# An antibody Fv against a carrier domain-containing protein

The target is a carrier domain-containing protein from Bacillota.

Target sequence: MEELLEILQGMHPEIDFESCETLIDDDILDSFDIVSLISDISDAYDITIPADCITPENFNSASSLYALVERLQNGE

Starting Fv, numbered sequentially along each chain: VH: EVKLVESGGGLVQPGGSLTLSCATSGFTFSTAWMYWVRQTPEKRLEWVAYIFHEDLYIYYSDAVKGRFTISRDNAKNTLFLQMSRLKSEDTAVYYCARNERYDSDYWGQGTSVTVSS VL: DVVMTQTPLSLPVSLGDQASISCRSSQSVKDILGNTNLHWYLQKPGQSPKLLIYKISNRASGVPDRFSGSGSGTDFTLKISRVEAEDLGVYFCSQDMFLGIGTFGGGTKLEIK

Co-folded model of the target and the binder:
Amino acid sequence: MEELLEILQGMHPEIDFESCETLIDDDILDSFDIVSLISDISDAYDITIPADCITPENFNSASSLYALVERLQNGE
Amino acid sequence: EVKLVESGGGLVQPGGSLTLSCATSGFTFSTAWMYWVRQTPEKRLEWVAYIFHEDLYIYYSDAVKGRFTISRDNAKNTLFLQMSRLKSEDTAVYYCARNERYDSDYWGQGTSVTVSS
Amino acid sequence: DVVMTQTPLSLPVSLGDQASISCRSSQSVKDILGNTNLHWYLQKPGQSPKLLIYKISNRASGVPDRFSGSGSGTDFTLKISRVEAEDLGVYFCSQDMFLGIGTFGGGTKLEIK
């Protein structure tokens, strides 16, 4: 979780990622941000994020994104 | 200055193989969202394949899936397209392109591939 | 597949005229993130295509303000308020679905009458 927050804060230091639940819905992260984020997460957690997992439901908050990371680490 | 230079095109028989290369400079290649687009003799543009983050995130059009392989060598700043089981409908000028925030999209000058007996 | 239909195929104009090019998609072109990734490219004679307009109405870097894009749903338009000689070439609309392969329209040739 701390590692994910560091990645997010490195992209947008002005955003409170612990409280924001509208990262996609409010256009806080654009398509290029998502590509960079996917790359950093893949390196940090040694996973590959499937394209069908790249959704507002998973990416709107740091907590939902971390839940996705944990599922993928467990082979789900 | 951003440069993209395609090479490796030529004349090949149906069923044959070719590998295209794209030498790049002037940007950070390893993080770039890179792709191949082709322009047919009828001047239609078709997306072929794209890749980001080394070899983890790779996508192909249905027309080439299973026959073409996109890859990159980040140490040499070079993008590749390995083409096999070539068909006449693969005849085109192939462009290497990078996708960087839309205000700086760049395409090379292309390399010509002709599939003919 | 999303089919992109451009009209007209050829558009002869006099310098200084307004030009209008239409692009219609066979279905919605909103991606999984909710973006409408409808773009316009210009291919000048002897050159590779260059991005002109992205996401319906945003001009790419260095594109003059006489170029404007608009549209909604499945109907999109590129307008040139005053055609100059450097604007001649073939215009392509395109769509892409984020993390998917996009498609291009068939092109519109802008040429001097």
């Amino acid at each position: 979780m701390e590692e994910l927050l560091e990645i997010l804060q490195g992209m947008h230091p002005e955003i409170d990622f612990e409280s924001c639940e509208t990262l996609i819905d409010d256009d806080i992260l654009d398509s290029f941000d998502i590509v960079s984020l996917i790359s950093d997460i893949s390196d940090a957690y040694d996973i590959t994020i499937p394209a069908d997992c790249i959704t507002p439901e998973n990416f709107n908050s740091a907590s939902s994104l971390y839940a996705l990371v944990e599922r993928l680490q467990n082979g789900e | 200055e951003v440069k993209l230079v395609e090479s490796g095109g030529g004349l090949v028989q149906p069923g044959g193989s070719l590998t295209l290369s794209c030498a790049t400079s002037g940007f950070t290649f390893s993080t770039a969202w890179m792709y191949w687009v082709r322009q047919t003799p009828e001047k239609r543009l078709e997306w072929v394949a794209y890749i980001f983050h080394e070899d983890l995130y790779i996508y192909y059009s249905d027309a080439v899936k299973g026959r073409f392989t996109i890859s990159r060598d980040n140490a040499k700043n070079t993008l590749f397209l390995q083409m096999s089981r070539l068909k006449s409908e693969d005849t085109a000028v192939y462009y290497c392109a990078r996708n960087e925030r839309y205000d700086s999209d760049y395409w090379g000058q292309g390399t010509s591939v002709t599939v003919s007996s | 597949d999303v089919v992109m239909t451009q009209t007209p195929l050829s558009l002869p104009v006099s310098l200084g005229d307004q030009a209008s090019i239409s692009c219609r998609s066979s279905q919605s072109v909103k991606d999984i993130l909710g973006n409408t990734n409808l773009h316009w490219y210009l291919q000048k004679p002897g050159q590779s295509p260059k991005l002109l307009i992205y996401k319906i109405s945003n001009r790419a870097s260095g594109v003059p303000d006489r170029f404007s894009g608009s549209g909604s749903g499945t109907d999109f338009t590129l307008k040139i308020s005053r055609v100059e000689a450097e604007d001649l070439g073939v215009y392509f609309c395109s769509q892409d679905m984020f993390l998917g392969i996009g498609t291009f329209g068939g092109g519109t040739k802008l040429e001097i009458k």

All structures, and all gains, losses and unchanged outcomes, are computed rather than measured.

## 1. VH W33->Y, L56->F and E100->D

VH W33 rests against target F32 and V35, VH L56 grazes target S42 and T48, and VH E100 grazes target F32. Swapping all three is predicted to weaken binding, so the starting Fv remains the working design. The variant cannot be placed reliably on the target. Losing the broad indole surface may matter, but the swaps cannot be separated.

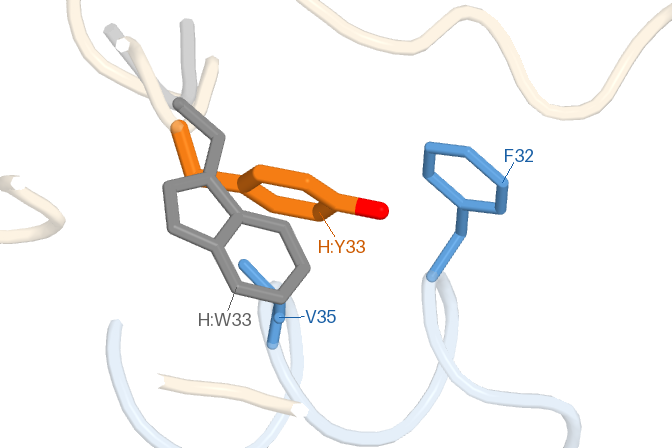
VH W33->Y beside target F32 and V35, with the old side chain gray, the new one orange and target residues blue. Here and below, any dashes link polar atoms that lie close in one sampled model; only those that persist from model to model count as bonds in the text.

## 2. VH F52->Y and VL L99->F

VH F52 contacts target V35, while VL L99 lies against target A51 and I54. Predicted affinity decreases, and the pair is dropped. No dependable binding geometry emerges. Both swaps add bulk at nonpolar contacts, and either could be responsible.

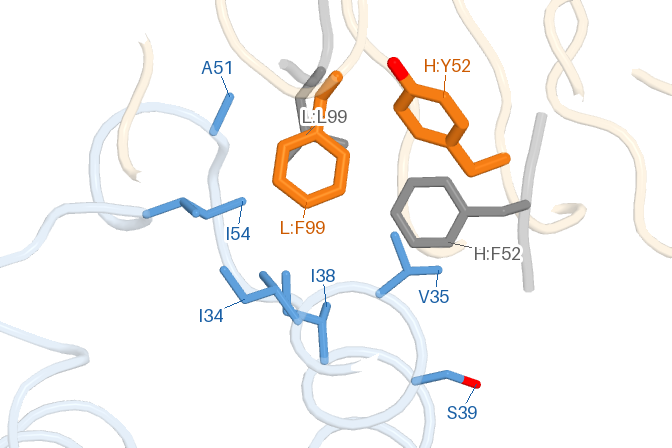
VL L99->F and VH F52->Y with target I34, V35, I38, S39, A51 and I54.

## 3. VH Y102->P and VL I32->V

VH Y102 leans on target F32, and VL I32 on target I54. The combination is predicted to be neutral and is not kept. Proline still meets target F32, valine only brushes target P56, and VL L33 picks up target I34. Small losses and gains in packing may cancel.

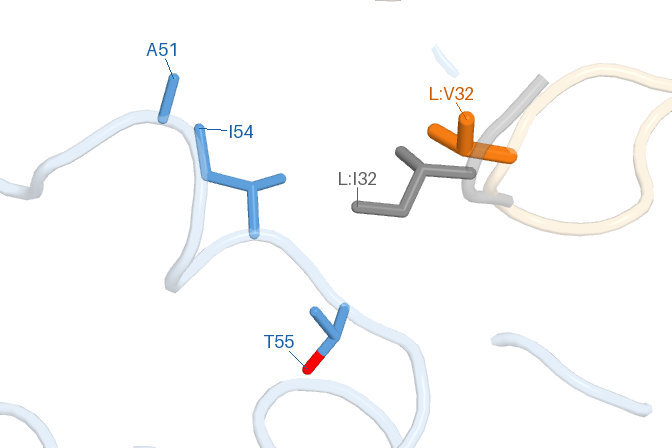
VL I32->V near target A51, I54 and T55.

## 4. VH F52->Y

Here the only change is a hydroxyl on the VH ring that contacts target V35. The variant is predicted to bind more weakly and is discarded. Its placement is uncertain, so contacts offer no explanation; the surrounding loops, as they stand, may accommodate the hydroxyl poorly.

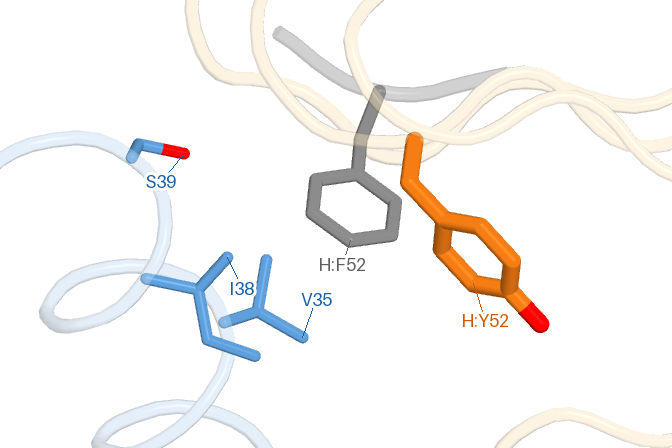
VH F52->Y laid onto the working design's pose, with target V35, I38 and S39.

## 5. VH R101->Y and VL F98->H

VH R101 forms salt bridges with target D30 and D33 and lies along target F32. VL F98 covers target S31, I34 and V35. The swaps are predicted to be deleterious and are dropped. No reliable complex results, but removing a complementary charge and putting a polar ring on a largely nonpolar patch are both plausible costs.

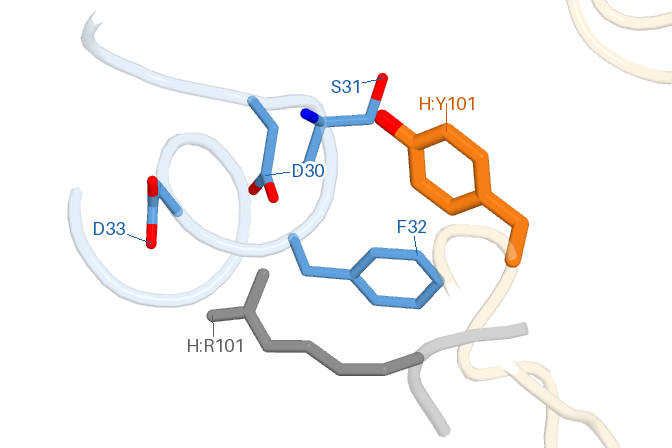
VH R101->Y laid onto the working design's pose, with target D30, S31, F32 and D33.

## 6. VH S104->D

VH S104, in CDR-H3, has no persistent contact with the target. Predicted affinity is essentially unchanged, and serine stays. Aspartate finds no partner either, which probably explains why the added charge matters little.

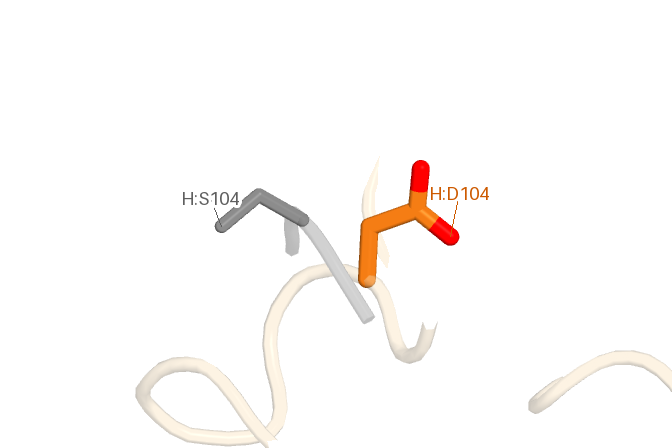
VH S104->D, with no target residue close enough to draw.

## 7. VH N99->H

VH N99 sits against target F32. The swap is predicted to be neutral, leaving the working design as it is. Histidine keeps the same contact, so its flat ring apparently serves about as well as the amide.

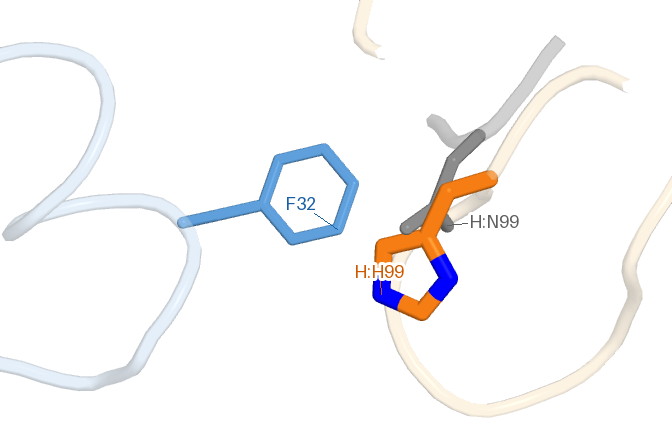
VH N99->H beside target F32.

## 8. VH H53->F

VH H53, in CDR-H2, meets S39 on a target helix. Phenylalanine is predicted to diminish binding and is not retained. The modelled arrangement is unreliable, though a larger ring unable to form hydrogen bonds may suit this partly polar surface poorly.

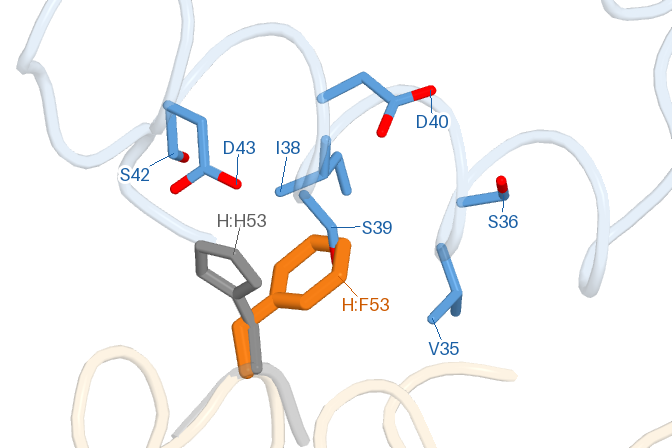
VH H53->F laid onto the working design's pose, with target residues including V35, S36 and S39.

## 9. VL N35->S

VL N35, in CDR-L1, makes glancing contact with target S31. The variant is predicted to bind more tightly and becomes the working design. Serine itself makes no lasting contact, but VH W33 now reaches target S31, and VH H53 moves from target S39 to V35 and S36. The shorter side chain may let the helix settle better against VH.

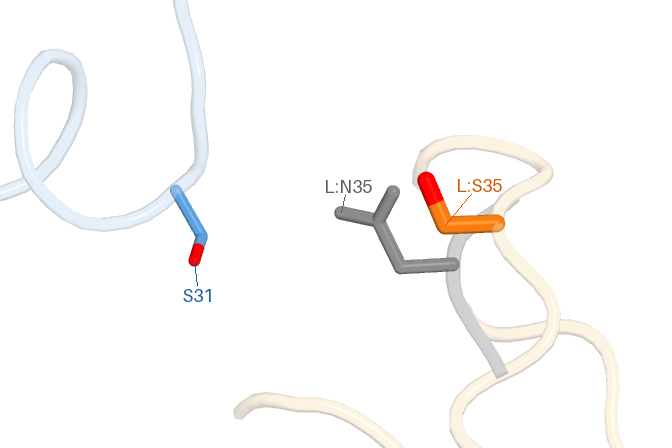
VL N35->S near target S31.

## 10. VH N99->Q

This swap lengthens the VH amide beside target F32 by one methylene. Predicted affinity decreases, and asparagine stays. Glutamine still touches target F32, but VH R101 loses its salt bridge to target D30, and VH H53 slips from target S36 back to S39. The cost seems to arise indirectly, through neighbouring contacts.

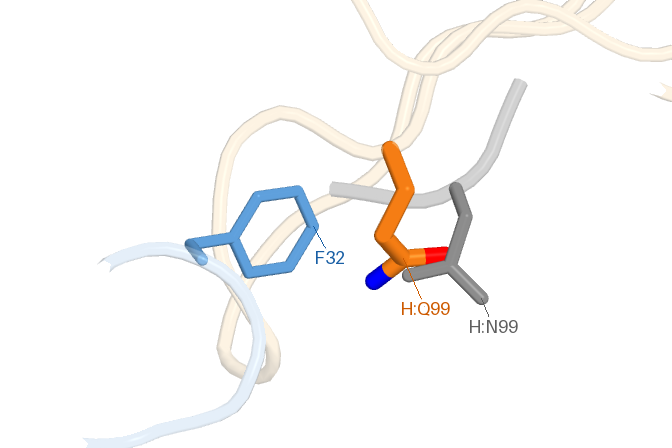
VH N99->Q beside target F32.

## 11. VL I32->V and F98->L

In the working design, VL I32 contacts target T55, and VL F98 covers target S31 and V35. The variant is predicted to bind more weakly and is set aside. It has no well-defined position on the target. Both side chains shrink, and loss of the aromatic face is a plausible but unproven cause.

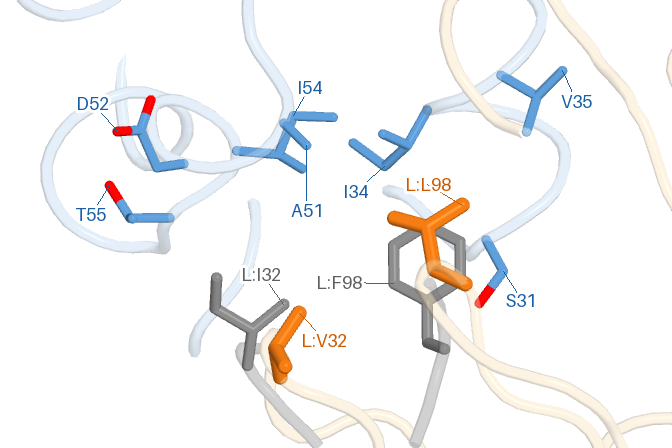
VL F98->L and I32->V with target residues including S31, V35, I54 and T55.

## 12. VH F52->W

VH F52 still rests on target V35. Tryptophan is predicted to be deleterious and is not kept. The complex cannot be modelled with confidence; the fused rings may be too large for the space beside the helix.

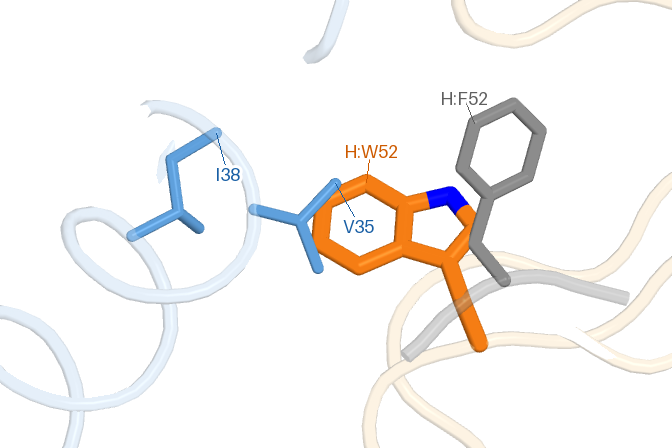
VH F52->W near target V35 and I38.

## 13. VH Y102->P

VH Y102 now lies against target D30. Proline leaves predicted affinity about the same, and the working design stands. The new residue contacts target F32 instead, while VH H53 gains a hydrogen bond to target S39. The tyrosine ring appears dispensable.

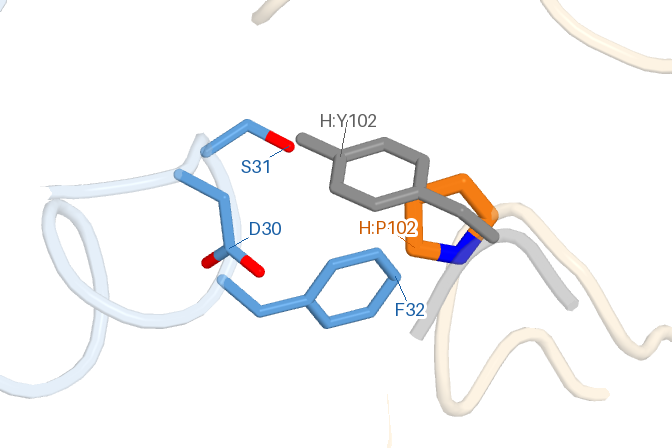
VH Y102->P with target D30, S31 and F32.

## 14. VH F52->Y and Y102->P, with VL I32->V

VH F52 contacts target V35, VH Y102 target D30, and VL I32 target T55. Together the swaps are predicted to boost binding, and all are carried forward. VH Y52 retains target V35, VH P102 has no consistent partner, and VL V32 skims target I54 and P56.

These contacts do not explain the gain. In the starting Fv, VH F52->Y was predicted to be deleterious and the other pair neutral, so their effects seem to depend on one another or on VL S35.

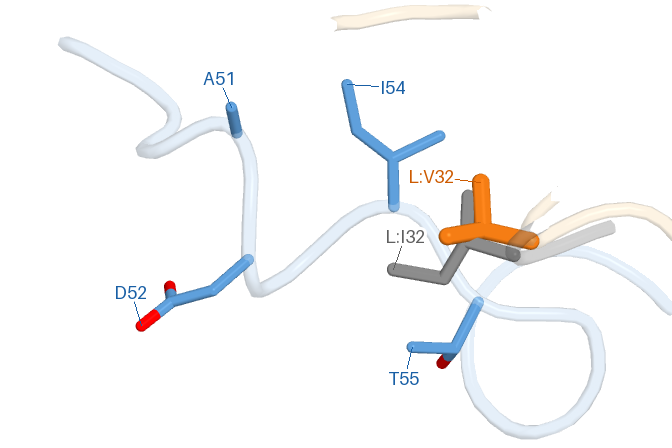
VL I32->V near target A51, D52, I54 and T55.

## 15. VH E100->I

VH E100 has only marginal contact with target F32. Predicted affinity decreases sharply, and the swap is rejected. Isoleucine makes no stable contact, and the Fv shifts. VH W33 loses target S31 and F32, VH H53 trades target V35 for T48, VH Y52 reaches target I38, and VH T31 forms a backbone hydrogen bond with target S39. This position may influence the shape of CDR-H3, and thereby how the whole Fv sits.

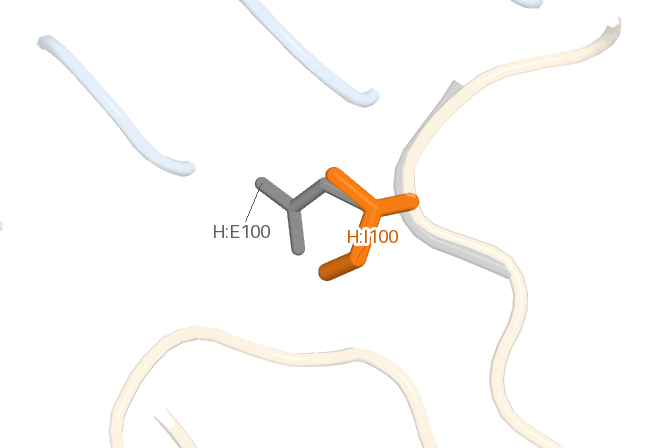
VH E100->I with the earlier binder laid onto the new pose and no target residue close enough to draw.

## 16. VH H53->Q and VL L99->W

VH H53 spans target V35, S36 and S39, while VL L99 meets target A51 and I54. The variant is predicted to bind far more weakly and is dropped. No trustworthy pose is found. Both variants with an aromatic residue at VL 99 fare worse, which suggests crowding, although neither isolates that swap.

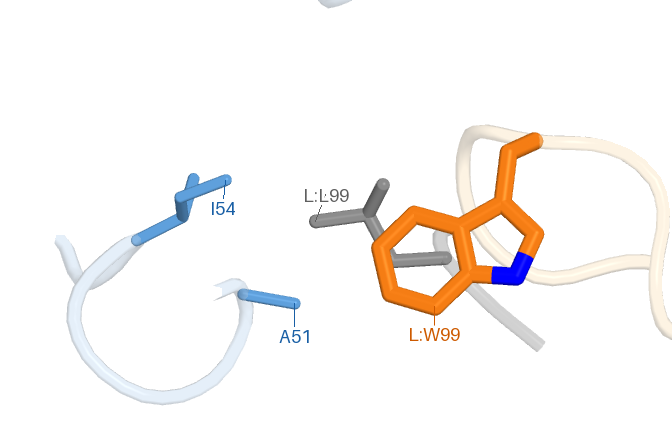
VL L99->W laid onto the working design's pose, with target A51 and I54.

## 17. VH H53->P and D105->I

VH H53 again starts against target V35, S36 and S39, whereas VH D105 has no regular target partner. The pair is predicted to be beneficial and enters the working design. Proline keeps only target V35, isoleucine remains out of steady contact, and VH D103 gains target F32. Proline may stiffen CDR-H2, and removing a negative charge may help against this acidic target, but neither swap can be credited alone.

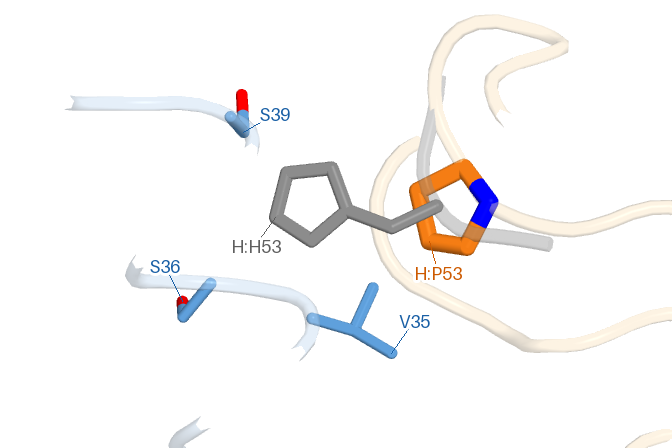
VH H53->P with target V35, S36 and S39.

## 18. VH E54->D, N99->Q, E100->I and S104->D

VH E54 brushes target S39. VH N99 rests against target F32, which VH E100 only grazes, and VH S104 makes no sustained contact. Predicted affinity increases, and all four swaps are kept.

VH D54 now hydrogen-bonds to target S39, while the other swapped positions keep their earlier roles. VH P102 takes up target F32 as VH R101 and D103 release it, and VH R101 loses its salt bridge to target D33. The shorter acid may position its carboxylate better. Because VH N99->Q and E100->I were each predicted to be deleterious earlier, CDR-H3 probably accommodates them differently among these new neighbours.

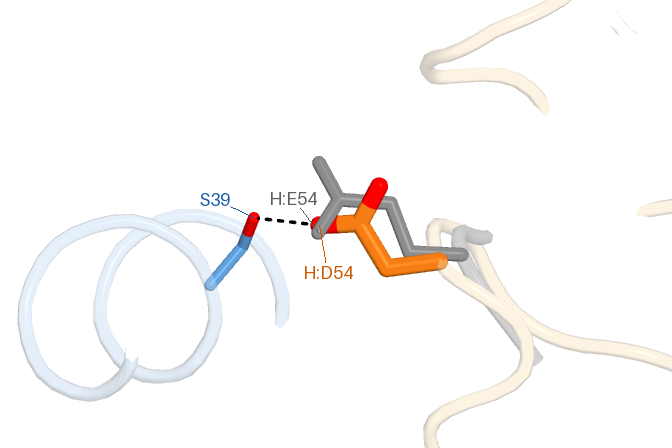
VH E54->D beside target S39.

## The final design and what the target wants

Variant 18 is the best design overall, predicted to bind far more tightly than the starting Fv, with a confidently modelled interface. It carries VH F52->Y, H53->P, E54->D, N99->Q, E100->I, Y102->P, S104->D and D105->I, plus VL I32->V and N35->S.

Final sequence: VH: EVKLVESGGGLVQPGGSLTLSCATSGFTFSTAWMYWVRQTPEKRLEWVAYIYPDDLYIYYSDAVKGRFTISRDNAKNTLFLQMSRLKSEDTAVYYCARQIRPDDIYWGQGTSVTVSS VL: DVVMTQTPLSLPVSLGDQASISCRSSQSVKDVLGSTNLHWYLQKPGQSPKLLIYKISNRASGVPDRFSGSGSGTDFTLKISRVEAEDLGVYFCSQDMFLGIGTFGGGTKLEIK

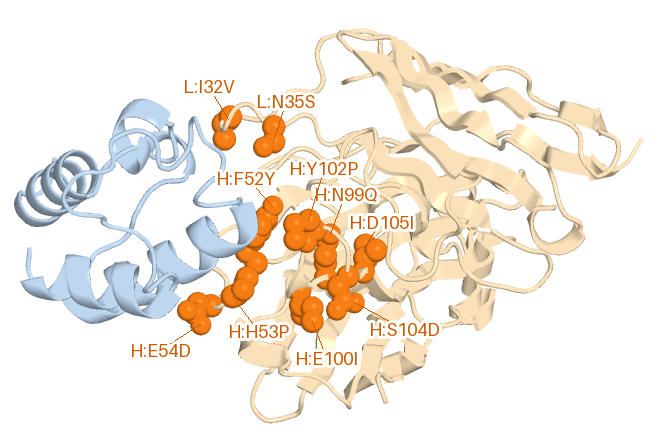
The final complex, with the target pale blue, the binder pale orange and side chains that differ from the start as orange spheres.

The predictions favor a largely nonpolar cover for the target's helical face at S31, F32, V35 and I38. Aromatic VH W33, VH Y52 and VL F98 surround target V35 together with compact VH P53. Target F32 meets VH W33, Q99 and P102, all uncharged, and target I38 meets VH L56 and Y57. Aliphatic side chains extend the cover, with VL L33 on target I24 and S31 and VL L99 on target I54.

The favored polar contacts are hydrogen bonds, from a short acid at VH 54 to target S39 and from VH Y57 to the backbone of target I49. The original VH R101 salt bridges do not appear essential. A small residue is favored at VL 35, the only swap to give a predicted gain by itself.

The predictions disfavor tryptophan at VH 52 and phenylalanine at VH 53. Less certainly, since those swaps come in combinations, they argue against aromatics at VL 99 and against replacing VH W33 or VL F98. VH Y52, Q99 and I100 are favored only in combination, and are best transferred along with the swaps that accompany them.